# Tuning a minibinder against a Pelobates cultripes protein

The starting design was a 72-residue minibinder with three helices, and it had no reliably predicted position on its target. That target was the schizont-infected cell agglutination extracellular alpha domain-containing protein from Pelobates cultripes, possibly represented here by a single domain. All structures and effects were computed, and none was measured in an experiment.

Target sequence: MPHSPASDGPAESELIENKSLHTMLQDLKASLRADFSQMATELCRNIHDEGGRTSNLKTKTEELCSAHNEVVDKLQRQEEEQAAMQQKMADMEDRSQRNNIRFCGIADTITAEAHLDNTA

Starting binder sequence: MTKEELKERLRELIEEAKERLKEIPEDDEEGKEDYRLMILNAEIAVESDKPRGMRQLINHMEAWIDVDELLN

Structure prediction before any mutation:
């Protein structure tokens, strides 16, 4: 007797739903993140402009400014790491192409001719 | 909402955000930083005792948590 639990078909349907919903939610999340960062920036500016009122508020605001600065610093480091990685990949391609220009150029020609001969 | 109601709502949201921060994977630094920044903003807003700032934070924190809940 065939029995089919109906629990196992949702993977593709959920994946498609998740991609569309995921994109919308990611955009909303990015907007909210920008708003929180703007609030942090305004608090940091207000503390510097007004000189801080209480040690409790001053301390927490300094923590917020430090956390914000860490995020900015991390983004700068990520940009530097991406640029360094892109340069390493270009260097590896140059070394690979210097050695492989002789083989890779020959291989491209051989591949095209082999495609035409690959009717056997 | 009164100032006290705003403070109590923000404290609830701070506690919920702290619980969700514990669930962020250790290698997801961006996720952790998002929650830490949100929590710090909210704690400062509670201490500032300014209703407009507290309402603004409540709205944004509720939206963030709703979005994060839907992503899970």
């Amino acid at each position: 007797m065939p029995h089919s639990p109906a629990s196992d078909g949702p993977a593709e349907s959920e994946l498609i739903e998740n991609k569309s919903l995921h994109t919308m939610l990611q955009d909303l999340k990015a907007s909210l993140r920008a708003d929180f960062s703007q609030m942090a920036t305004e608090l940091c500016r207000n503390i510097h402009d007004e000189g801080g009122r209480t040690s409790n508020l001053k301390t927490k605001t300094e923590e917020l400014c430090s956390a914000h600065n860490e995020v900015v610093d991390k983004l700068q480091r990520q940009e530097e790491e991406q640029a360094a990685m892109q340069q390493k990949m270009a260097d590896m391609e140059d070394r690979s192409q210097r050695n492989n220009i002789r083989f890779c150029g020959i291989a491209d020609t051989i591949t095209a001719e082999a495609h035409l001969d690959n009717t056997a | 909402m009164t100032k006290e109601e705003l403070k109590e709502r923000l404290r609830e949201l701070i506690e919920e955000a702290k619980e969700r921060l514990k669930e962020i994977p250790e290698d997801d630094e961006e996720g952790k930083e998002d929650y830490r920044l949100m929590i710090l903003n909210a704690e400062i807003a509670v201490e500032s005792d300014k209703p407009r700032g507290m309402r603004q934070l409540i709205n944004h924190m509720e939206a963030w948590i709703d979005v994060d809940e839907l992503l899970n």

Each round changed the parent, meaning the best design up to that point, and was compared with it. Changes always refer to binder residues.

Round 1. I44V+W64F left predicted affinity about level. Both side chains became smaller but stayed hydrophobic. The variant could be placed, with V44 in helix 2 against target K60 and L64, and F64 in helix 3 against target K29, L32 and F36. These contacts brought no clear advantage, so the starting design remained the parent.

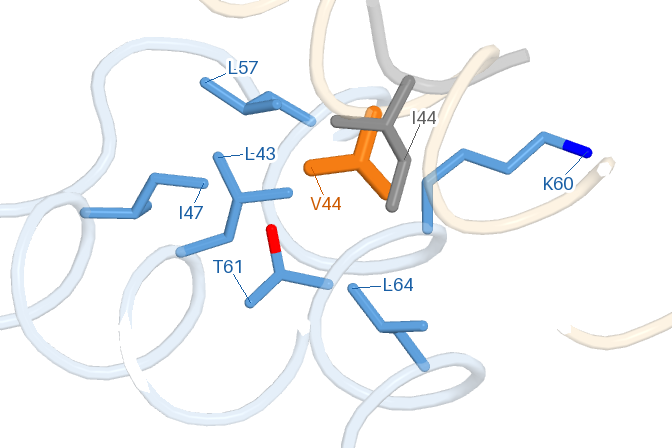
I44V is shown near target L57, K60 and L64, with the old side chain gray, the new one orange and target residues blue. In every panel, a dashed line is a polar contact in that particular model; a bond that most other predictions lack is treated as absent in the text.

Round 2. With E43D+E47T, computed binding was essentially unchanged. The pair shortened one acid in helix 2 and replaced another with a small, neutral side chain. The pose remained uncertain, and neither change was kept.

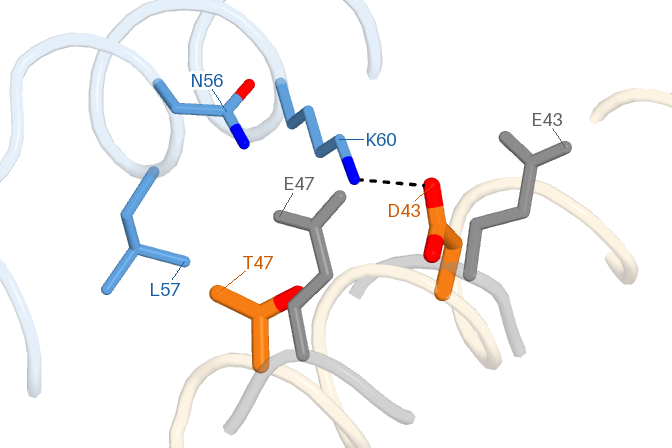
E43D and E47T are shown with target N56, L57 and K60.

Round 3. E30K+M38E produced a predicted loss and was dropped. It reversed one charge in helix 2 and put an acid in place of a hydrophobic methionine. With no dependable pose before or after, contacts could not explain the result.

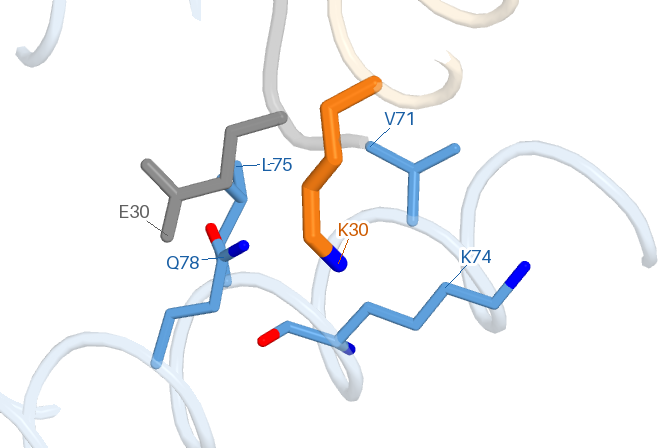
E30K is shown with target V71, K74, L75 and Q78.

Round 4. Predicted affinity fell with N41K+E47Q. Adding a lysine and neutralizing an acid made helix 2 more positive, but the binder still had no settled position, leaving the cause unclear. The parent stood.

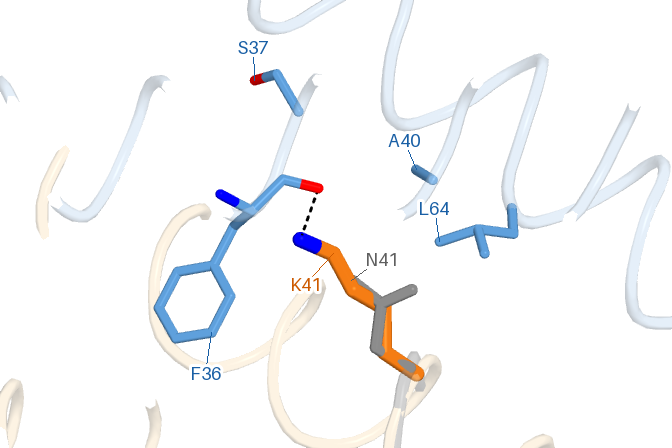
N41K is shown near target F36, A40 and L64, with the old binder overlaid on the new pose.

Round 5. The predicted effect of N41Y+E47Y was roughly neutral. The variant did find a pose, in which Y41 rested against target F36 and A40, while Y47 only grazed target L57. Aromatic rings can cover such nonpolar surfaces, but this pair did not earn a place in the parent.

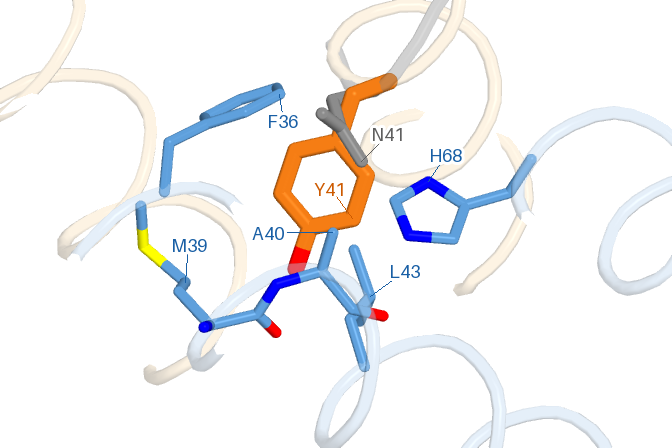
N41Y is shown near target F36, M39 and A40, with the old binder overlaid on the new pose.

Round 6. L37I+N41R sent computed binding down and was discarded. The pose stayed unresolved. As in round 4, a positive charge at position 41 accompanied a decline, hinting that it was unwelcome there, although each variant carried a second change.

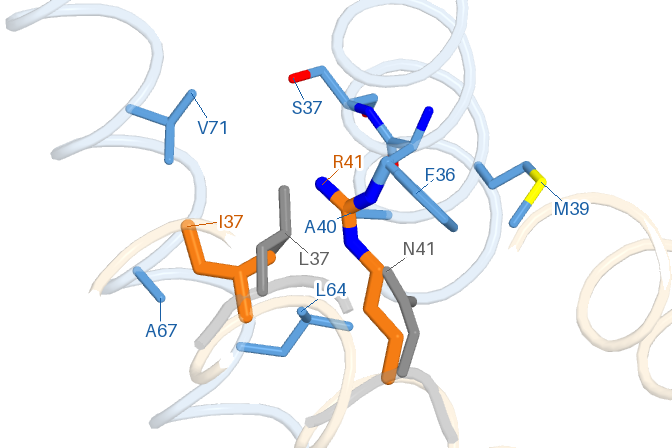
L37I and N41R are shown with target F36, S37, A40 and L64.

Round 7. For D68V+L71F, the predicted effect was negative. The end of helix 3 lost an acid and became more hydrophobic, yet no trustworthy pose emerged to show why that hurt. The parent was retained.

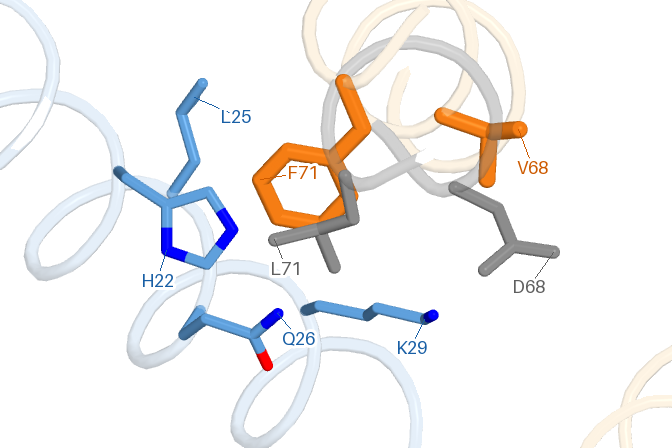
D68V and L71F are shown with target H22, L25, Q26 and K29.

Round 8. L40W+E47K made little difference to predicted affinity. A bulky ring and a charge reversal in helix 2 left the binder's placement as uncertain as before, and both were set aside.

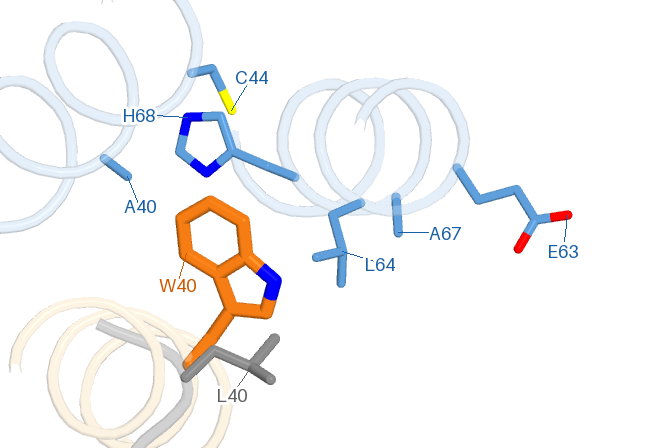
L40W is shown with target E63, L64, A67 and H68.

Round 9. Computed binding went down with E29W+M38D, so the parent stayed. There were no reliable contacts to interpret. However, this was the second decline involving an acid in place of M38, suggesting that this helix 2 position might prefer a nonpolar residue.

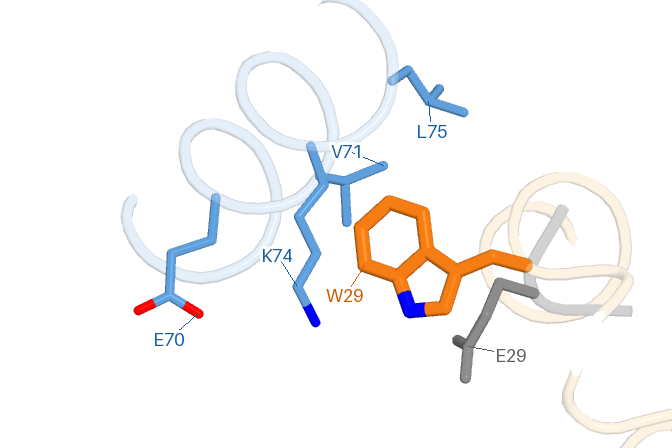
E29W is shown with target E70, V71, K74 and L75.

Round 10. L37R+N41L gave a predicted gain. The binder now had a defined pose, with L41 nestled among target F36, M39, A40, L43 and L64, and R37 lying against target F36. Such a hydrophobic patch plausibly suited leucine better than asparagine, lysine or arginine, and perhaps fitted it more closely than tyrosine. Arginine's long carbon chain can also pack against a ring, so either change may have contributed. This variant became the parent.

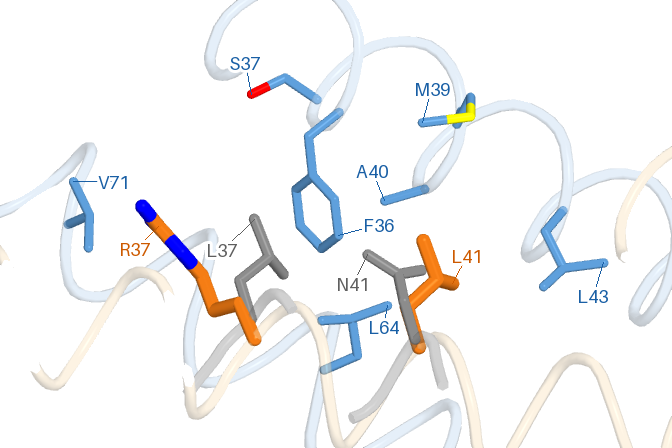
L37R and N41L are shown with target F36, M39, A40, L43 and L64.

Round 11. Predicted affinity fell sharply with I44K+L57Y. In the parent, I44 had packed against target L43, L57, K60 and L64, while the binder's L57, in helix 3, touched target F36. The variant lost its defined pose and was rejected. Lysine may have brought charge into a largely nonpolar site, and tyrosine may have crowded the interface.

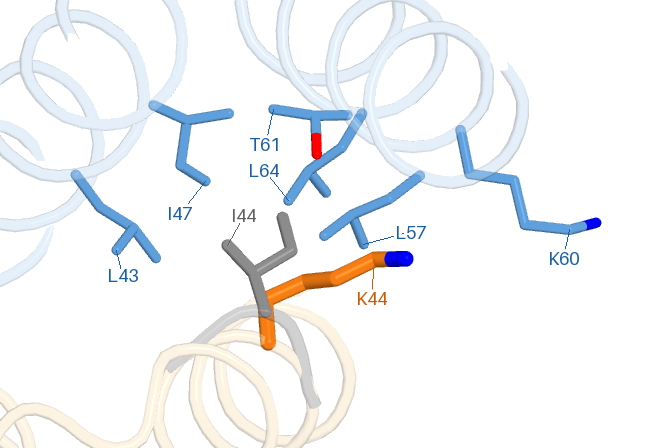
I44K is shown with target L43, L57, K60 and L64.

Round 12. D34W+E43Y caused a large predicted loss. Both helix 2 acids had formed salt bridges, D34 with target R33 and E43 with target K60. Neutral rings could not reproduce those charge pairs, which may explain why the pose became uncertain. The parent was kept.

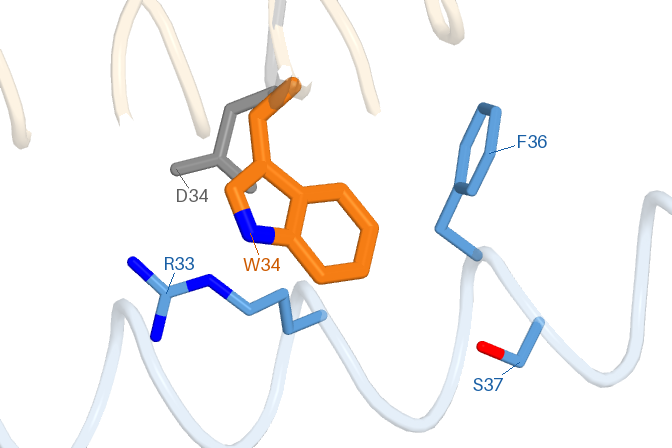
D34W is shown near target R33, F36 and S37, with the variant overlaid on the parent's pose.

Round 13. With D68Y+L70Y, computed binding went down steeply. In helix 3, D68 had formed a salt bridge with target K29, and L70 had leaned on target L25. The variant could no longer be placed reliably and was dropped. Together with round 7, this suggested that the acid at position 68 was useful.

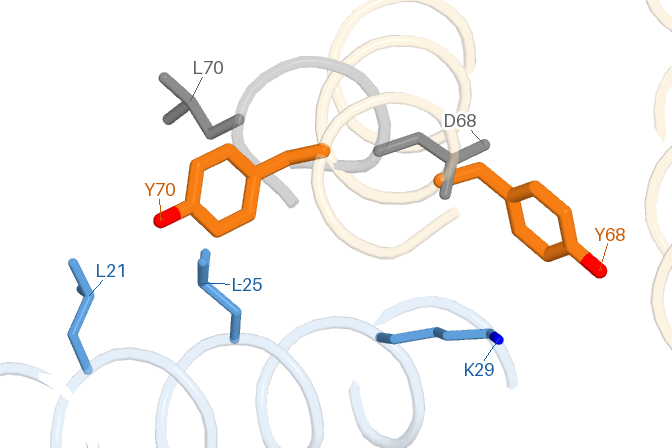
D68Y and L70Y are shown with target L21, L25 and K29.

Round 14. E43A+E47R had a negative predicted effect. It removed the acid paired with target K60, along with E47, which had hydrogen-bonded to target N56. No clear pose remained. Losing these polar contacts was a plausible cause, and the round 10 parent continued.

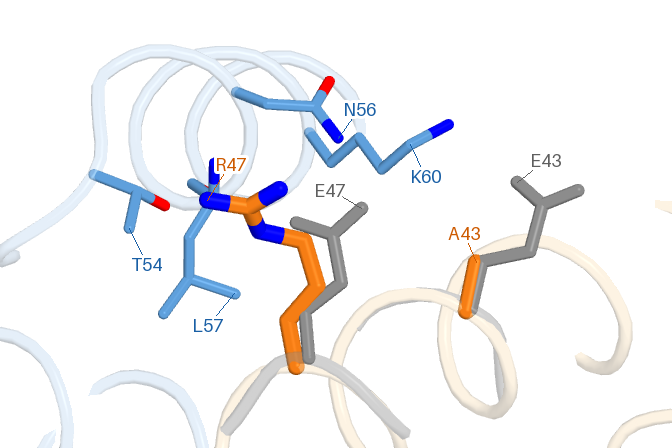
E43A and E47R are shown near target N56, L57 and K60, with the variant overlaid on the parent's pose.

Round 15. Predicted affinity rose sharply with E30M+H60N. E30 had formed a salt bridge with target R33, whereas M30 packed against target R33, K74, L75 and Q78. In helix 3, the smaller N60 kept histidine's contacts with target L32 and F36 but lost target M39.

Elsewhere, binder E29 and E33 reached target K74 and E70, respectively, and R37 hydrogen-bonded to the backbone of target R33, while L41 and I44 gave up some packing. Methionine's broad contact may have outweighed the lost charge pair, though its share of the gain was not isolated. Both changes entered the parent.

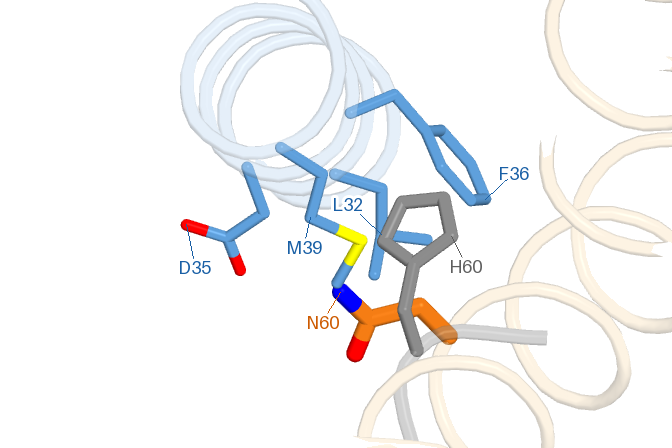
H60N is shown with target L32, D35, F36 and M39.

Round 16. L41N+L57E led to a heavy predicted loss and was not adopted. L41 had touched target F36, M39 and L64, and the binder's L57 had also met target F36. The pose became unreliable, probably because an amide and an acid are costly to bury against nonpolar side chains.

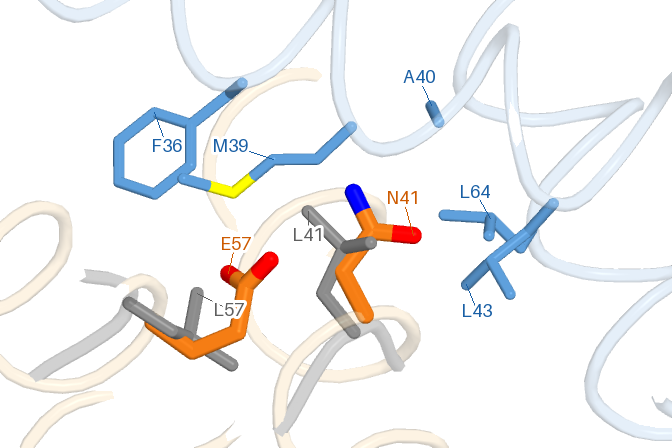
L41N and L57E are shown near target F36, M39 and L64, with the variant overlaid on the parent's pose.

Round 17. The predicted effect of E33R+E43Y was strongly negative. The binder's E33 had rested against target E70. Its replacement touched target V71 but lay close to the target's own R33, as did binder R37. Y43 only brushed target K60, losing the salt bridge, and contacts from binder E29 and M30 to target K74 disappeared. Repulsion and these losses probably outweighed a new salt bridge between binder K50 and target E50. The parent stayed.

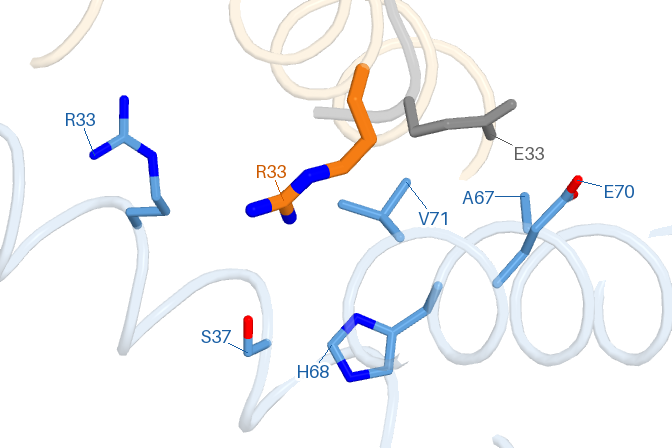
E33R is shown with target R33, E70 and V71.

Round 18. E33A+L57I raised predicted affinity. A33 sat against target V71 and K74 instead of E70, and I57 moved its contact from target F36 to M39. Binder L41, I44 and N60 regained target A40, L57 and M39, respectively, while R37 left target L64 and E47 left target K60. Alanine may have allowed a closer fit without placing like charges together, and isoleucine preserved hydrophobic character. The pair was kept.

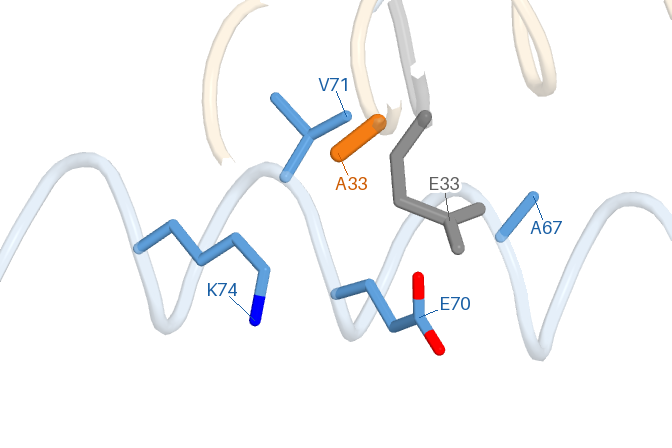
E33A is shown with target A67, E70, V71 and K74.

The round 18 design was the best overall, carrying E30M+E33A+L37R+N41L+L57I+H60N. It had a confidently modelled interface and a large predicted gain over the start.

Final binder sequence: MTKEELKERLRELIEEAKERLKEIPEDDEMGKADYRRMILLAEIAVESDKPRGMRQIINNMEAWIDVDELLN

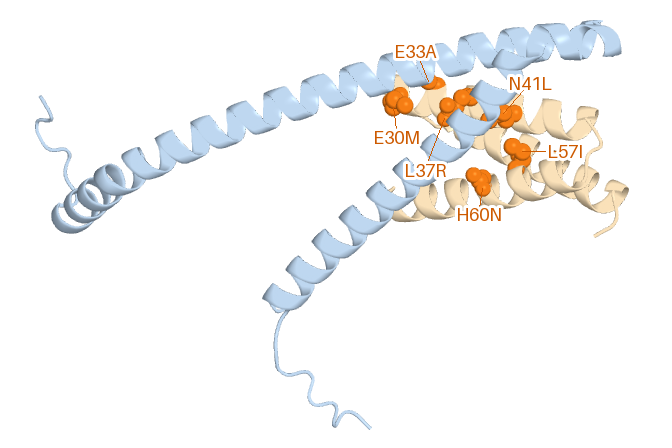
The final complex is shown with the target pale blue, the binder pale orange and the changed side chains as orange spheres.

For this helical target, the predictions favored a nonpolar center built from binder helices 2 and 3. Leucine at 41 met target F36, M39, A40 and L64, supported by hydrophobic M38, L40, I44, I57 and M61. At one end, flexible M30 and small A33 covered target V71 and K74. Along helix 3, W64 lay against target L32 and F36, while V67, L70 and L71 gathered around target L25.

Around that center, the predictions favored matched polar partners. Binder acids D34, E43 and D68 paired with target R33, K60 and K29, respectively, and binder R36 paired with target E70. R37 combined packing with hydrogen bonds to target S37, H68 and the R33 backbone, and N60 hydrogen-bonded to target D35.

The predictions argued against charge at binder positions 38, 41, 44 and 57, arginine at 33, and aromatic replacements for the salt-bridging acids. Because every round combined two changes, these preferences remain inferences about the individual positions.